# Substitutions in a minibinder against copper-transporting ATPase 1

The target was human copper-transporting ATPase 1.

Target sequence: MGDGVLELVVRGMTCASCVHKIESSLTKHRGILYCSVALATNKAHIKYDPEIIGPRDIIHTIESLGFEASLVKIE

Starting binder sequence: MSLVEFIRLAFREQQRAAEALMDAGEMSEEDYEYYRGKIERMREKALEQDGEDARRLIREMDDFLRTLERYMMNN

Computed backbone of the complex, before any changes:
């Protein structure tokens, strides 16, 4: 099966440095192929390897930084 | 969806958000630095990819980076 794609709503982002913090933290995980956090829409778009990491782990990472994350779409 | 296609979608989201600020005359120097930085990081990821699709995406990103720079020089 191919790569996973995840779209999350992220709340609590107050500035550009918050976006960079989330992206930097996520890209350190094995299994994250690419991620982009959009400040204007409060969304995160993640492409990942479901054999290595899953949506729960991704959400947990964002929440550990102090932000709220909830699912919009999993494929 | 290929990684290049995923990056292109993420780039278009950022491009639209930045264009909205420029069209409204509301892009600050902080906004410019934010979008420039995000697009430059996307460009770095696209450079790691092979193929004409990646090269075309990089050209699209470079075109938009020049648009942002011209906006700041003129406003």
């Amino acid at each position: 099966m191919g790569d996973g794609v995840l779209e999350l709503v992220v709340r609590g982002m107050t500035c550009a440095s918050c976006v960079h913090k989330i992206e930097s933290s996520l890209t350190k995980h094995r299994g994250i192929l690419y991620c982009s956090v959009a400040l204007a829409t409060n969304k995160a778009h993640i492409k990942y390897d479901p054999e290595i990491i899953g949506p729960r782990d991704i959400i947990h990472t964002i929440e550990s930084l102090g932000f709220e994350a909830s699912l919009v779409k999993i494929e | 969806m290929s990684l290049v296609e995923f990056i292109r979608l993420a780039f278009r989201e950022q491009q639209r958000a930045a264009e909205a600020l420029m069209d409204a005359g509301e892009m600050s120097e902080e906004d410019y630095e934010y979008y420039r930085g995000k697009i430059e990081r996307m460009r770095e990821k696209a450079l790691e990819q092979d193929g004409e699709d990646a090269r075309r995406l990089i050209r699209e990103m470079d075109d938009f980076l020049r648009t942002l720079e011209r906006y700041m020089m003129n406003n």

All structures and binding outcomes described here were predicted by computation, and none was measured.

## Candidate 1: E13S and K38Y

The E13S/K38Y variant seemed, in the prediction, to bind far less strongly than the starting design. Binder E13, in helix 1, had lain against target A38 and hydrogen-bonded to T41 and H45, which the shorter serine only grazed. In helix 2, tyrosine kept binder K38's hydrogen bond to the target V37 backbone but exchanged its salt bridge with target E23 for hydrogen bonds to E23 and S36. Either loss could have been costly, and the starting sequence remained the working design.

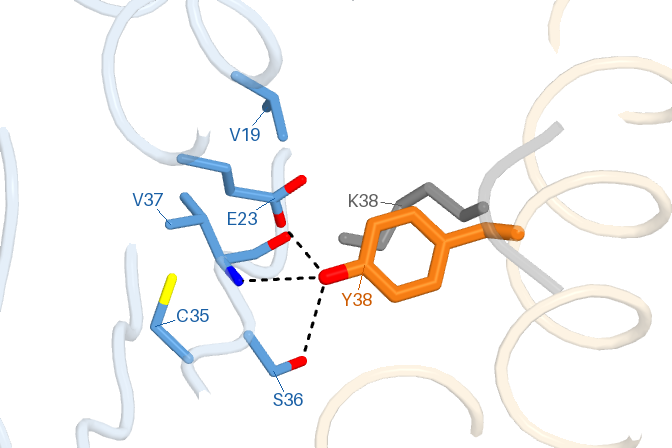
K38Y, with the old side chain in gray, the new one in orange and target V19, E23, C35, S36 and V37 in blue. Here and below, any dashes link polar atoms that lie close in one sampled model; the text goes by what most predictions agree on, which may be fewer bonds.

## Candidate 2: L3Q and K45R

For L3Q with K45R, predicted binding was much lower. Binder L3, in helix 1, had rested against target Y34 and K47, and binder K45, in helix 2, against the same tyrosine. The variant could not be placed reliably on the target, so its contacts were unknown. Both substitutions were dropped.

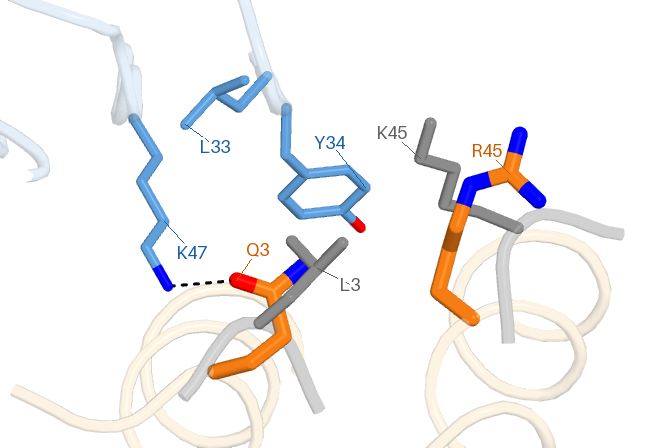
L3Q and K45R beside target L33, Y34 and K47.

## Candidate 3: K45W

The K45W variant showed better predicted binding and became the working design. Tryptophan lay against target Y34, as lysine had, so the gain may have reflected the removal of a positive charge or adjustments elsewhere. Among these, binder M1 and L9 gained contact with target V5 and H45, respectively, while binder I7 left target Y34 and binder E13 lost its hydrogen bond to target H45.

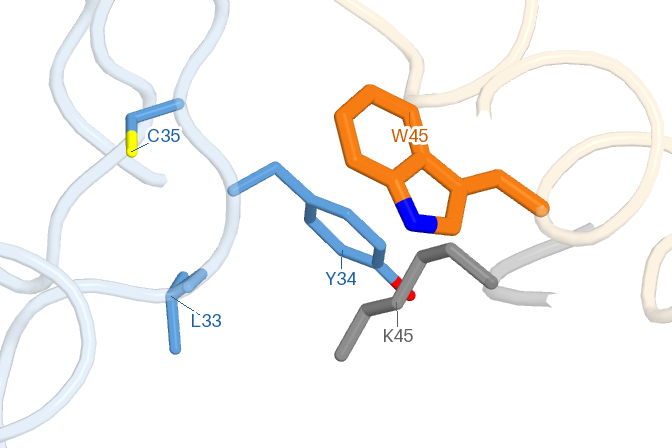
K45W beside target L33, Y34 and C35.

## Candidate 4: F6L

With F6L, computed binding came out far weaker than for the working design. Binder F6, in helix 1, had filled a patch formed by target V5, Y34, H45, I46 and K47. The smaller leucine no longer reached I46, and binder Q14 lost contact with target A38 and the V37 backbone. A looser fit of helix 1 in this sequence context was a possible cause, and the substitution was not adopted.

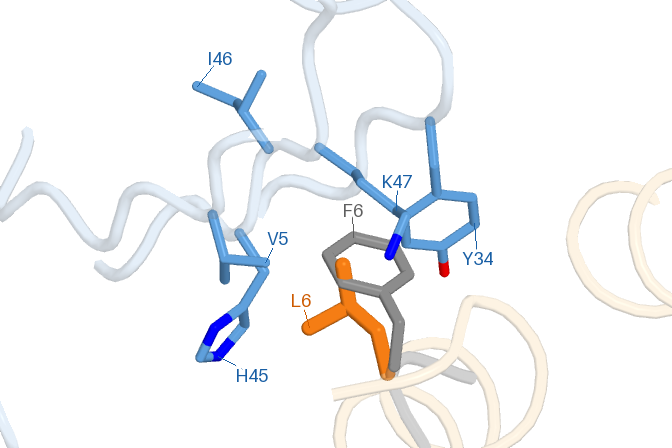
F6L among target V5, Y34, H45, I46 and K47.

## Candidate 5: E5D and L9K

Under E5D and L9K, both in helix 1, the interface was predicted to become neither stronger nor weaker. Binder position 5 made no lasting target contact with either acid. At position 9, lysine preserved leucine's contact with target H45 and added salt bridges to target E7 and E75, but came close to the positive target K73. The working design stood.

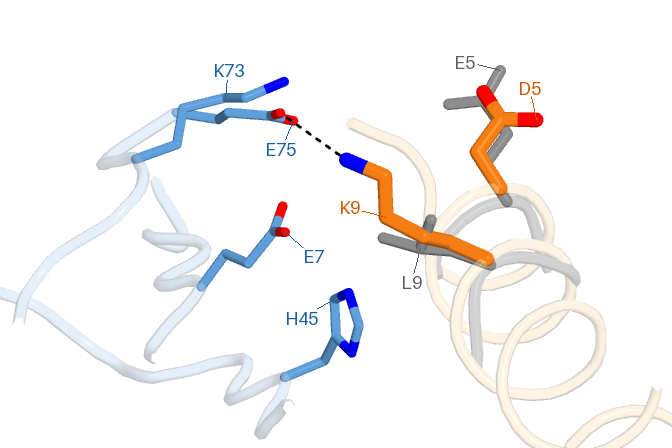
L9K and E5D, shown with target E7, H45, K73 and E75.

## Candidate 6: L9K

With L9K alone in place, the binder roughly matched the working design in predicted binding. The lysine again touched target H45 and paired with E7 and E75 near K73. Repulsion from K73, together with the cost of stripping water from charged groups, may have cancelled the benefit of the salt bridges. Leucine was retained.

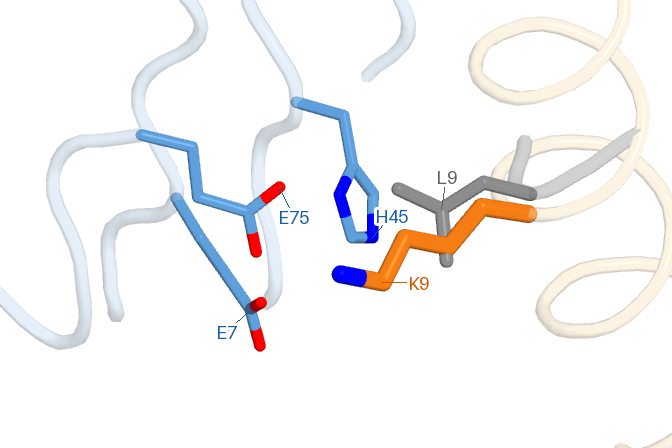
L9K beside target E7, H45 and E75.

## Candidate 7: A10T

The A10T variant appeared in the model to bind more strongly than the working design. Binder A10, in helix 1, had only brushed target S36, whereas threonine fitted against both S36 and H45. Nearby, binder E13 traded some contacts and recovered its hydrogen bond to target H45. The larger, branched side chain probably filled space that alanine had left open, and it was carried forward with K45W.

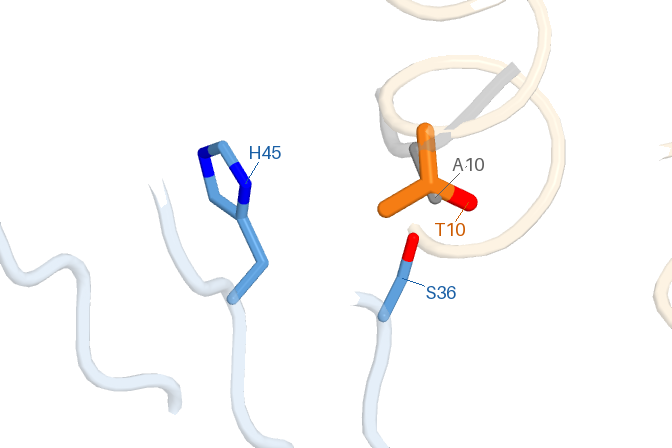
A10T beside target S36 and H45.

## Candidate 8: F6L and Q14E

For F6L with Q14E, computed binding was higher, and both substitutions entered the working design. Leucine again gave up target I46. Farther along helix 1, glutamate settled against target A38, where glutamine had only skimmed S36, V37 and A38. Binder I7 regained target Y34, binder T10 hydrogen-bonded to that tyrosine, and the binder's own Y34 reached target V19, although binder M1 and E13 lost contacts.

F6L had fared badly on its own, but here both T10 and E14 accompanied it. Its effect may have depended on these neighbours, or Q14E may have outweighed its cost; no variant separated the possibilities.

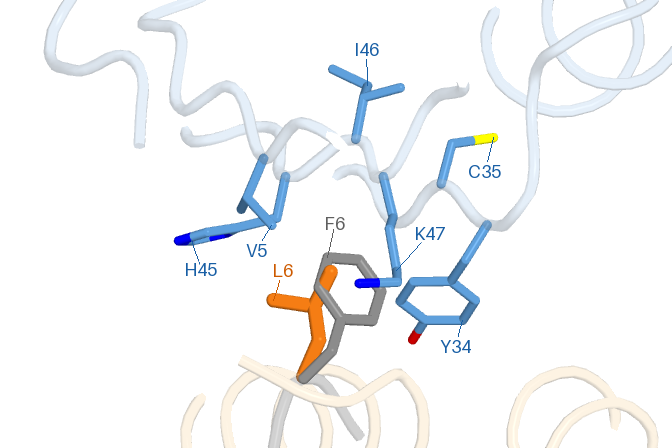
F6L among target V5, Y34, C35, H45, I46 and K47.

## Candidate 9: L6R

The L6R variant showed much poorer predicted binding and was discarded. Arginine kept leucine's contacts with target V5 and Y34 but lost H45 and K47. Binder M1 and L3 also came away from target K47, and binder L9 from target H45. A positive charge was probably ill suited to a site of largely nonpolar contact bordered by a lysine.

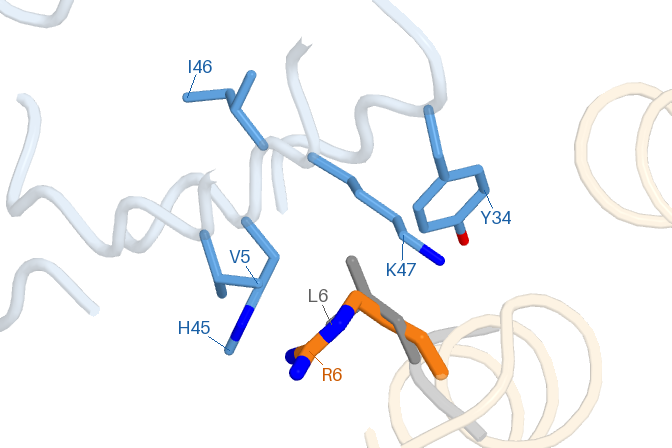
L6R among target V5, Y34, H45, I46 and K47.

## Candidate 10: Y34N and W45M

With Y34N and W45M, both in helix 2, modelled binding came out weaker. Binder Y34 had covered target A16, V19 and L39 and hydrogen-bonded to the L39 backbone, while asparagine reached only A16. Methionine at binder position 45 kept target Y34 but lost L33, which tryptophan had by then come to touch. Reduced nonpolar contact was a plausible cause, though it could not be assigned to either substitution, and neither was kept.

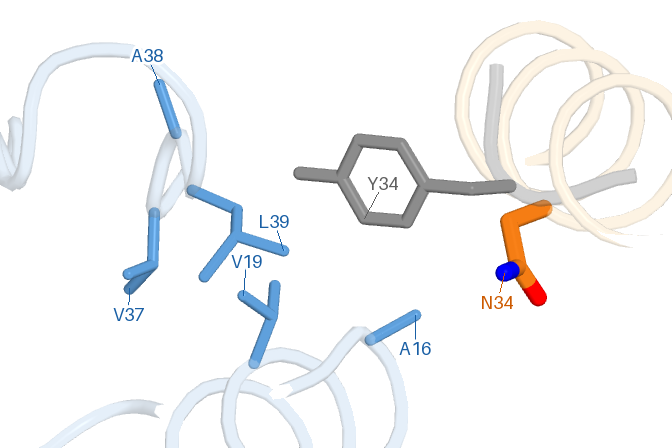
Y34N beside target A16, V19, V37, A38 and L39.

## Candidate 11: L3Y

Under L3Y, the interface was expected to become weaker. Tyrosine preserved leucine's contacts with target Y34 and K47, and also touched target L33 and hydrogen-bonded to its backbone. These added contacts did not explain the decline. The working design kept L3.

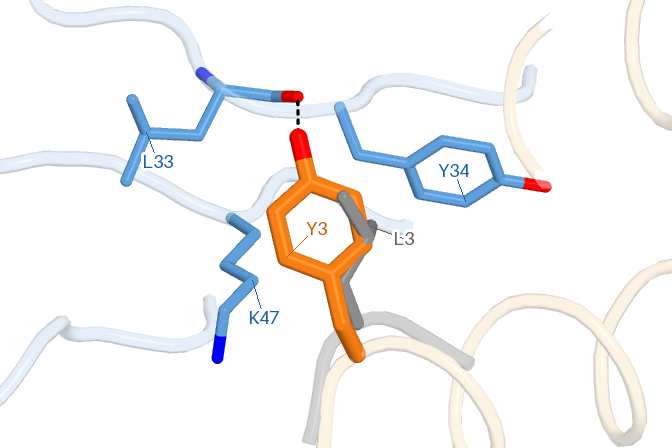
L3Y beside target L33, Y34 and K47.

## Candidate 12: S2I and E14F

With S2I and E14F in place, the binder fell far short of the working design in predicted binding. Binder S2, in the N-terminal loop, had scarcely met target K47, while binder E14 had leaned on target A38. Both replacements were bulkier and hydrophobic, but no dependable bound arrangement emerged to show which mattered. The pair was set aside.

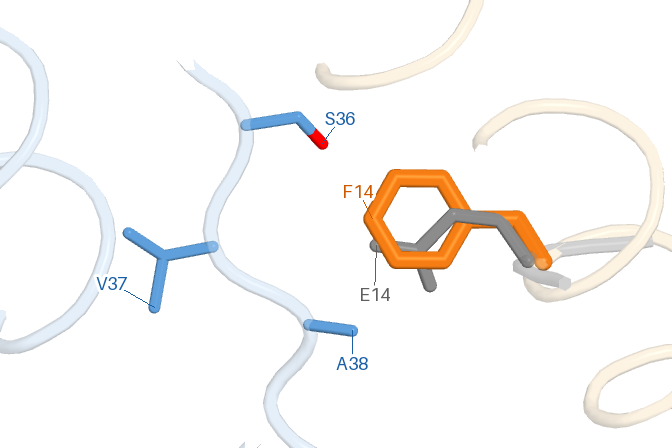
E14F beside target S36, V37 and A38, with the variant superimposed on the earlier design's pose.

## Candidate 13: L6Q

The L6Q variant seemed, by computation, to bind less strongly than the working design. Glutamine held on to target Y34 but lost V5, H45 and K47, and binder L9 also left H45. Since even an uncharged polar residue fared worse, the site probably preferred a hydrophobic one. Leucine stayed.

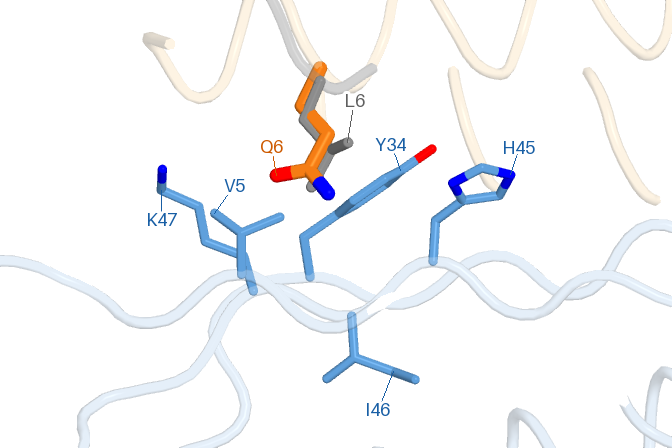
L6Q among target V5, Y34, H45, I46 and K47.

## Candidate 14: W45E

For W45E, predicted binding held about steady. Glutamate remained against target Y34 and gave up L33 at little apparent cost. This suggested that the earlier gain from K45W owed more to removing lysine than to adding an aromatic ring. The working design retained W45.

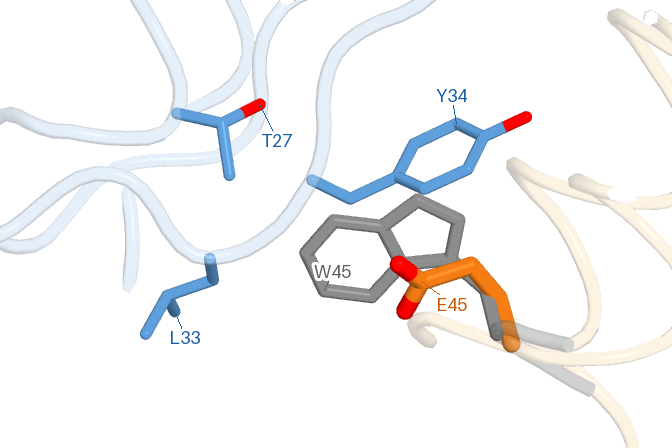
W45E beside target T27, L33 and Y34.

## Candidate 15: K38Y

The K38Y variant showed far poorer computed binding and was not taken forward. Binder K38 had formed a salt bridge with target E23 and hydrogen bonds to S36 and the V37 backbone. Tyrosine kept only the bond to S36, and new contacts from binder M42 to target Y34 and S36 did not compensate. Made here without E13S, the substitution was damaging by itself, probably because a neutral ring could not replace the charge pairing with E23.

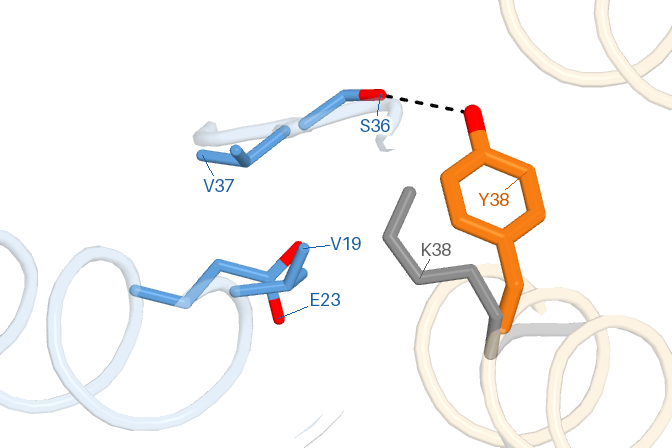
K38Y beside target V19, E23, S36 and V37.

## Candidate 16: I7M

With I7M, predicted binding came out about equal to that of the working design. Methionine in helix 1 lay against target Y34 as isoleucine had, while binder K38 and W45 gained contact with target S36 and T27, respectively. Either hydrophobic side chain apparently served, and I7 was retained.

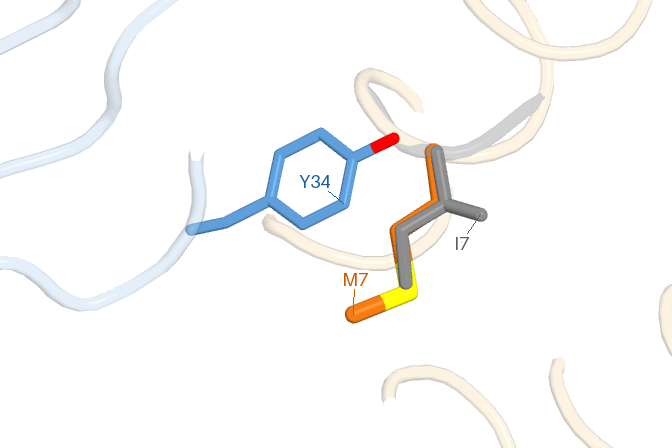
I7M beside target Y34.

## The design carrying F6L, A10T, Q14E and K45W

The best design overall combined F6L, A10T, Q14E and K45W. It was predicted to bind far better than the starting design, and its interface was modelled with confidence.

Final binder sequence: MSLVELIRLTFREEQRAAEALMDAGEMSEEDYEYYRGKIERMREWALEQDGEDARRLIREMDDFLRTLERYMMNN

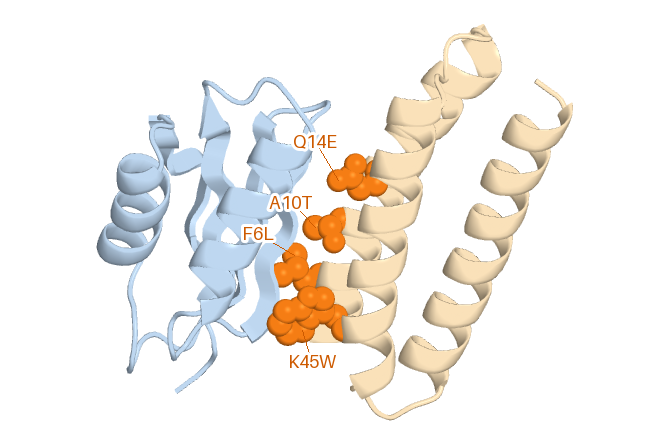
The final complex, with the target in pale blue, the binder in pale orange and the side chains that differ from the start as orange spheres.

## What the target favored

Along binder helix 1, the predictions favored hydrophobic side chains at positions 3, 6 and 7, facing the target surface formed by V5, Y34, H45 and K47. Leucine was preferred to tyrosine at position 3, and to glutamine and especially arginine at position 6, although it displaced phenylalanine there only in the company of T10 and E14. Position 7 accepted isoleucine or methionine. Threonine suited position 10, against target S36 and H45, while the support for glutamate at position 14 came only from a paired substitution.

Along helix 2, the predictions favored lysine at position 38, which joined binder R41 in pairing with target E23. Binder Y34 covered target A16, V19 and L39, though neither it nor R41 was varied alone. At position 45, tryptophan improved on lysine, and glutamate did about as well as tryptophan.

The predictions thus argued against polar or positive residues at binder position 6 and against trading the charge at position 38 for a ring. They also gave no reward for extra contacts as such, since neither the salt bridges of L9K nor the hydrogen bond of L3Y improved computed binding.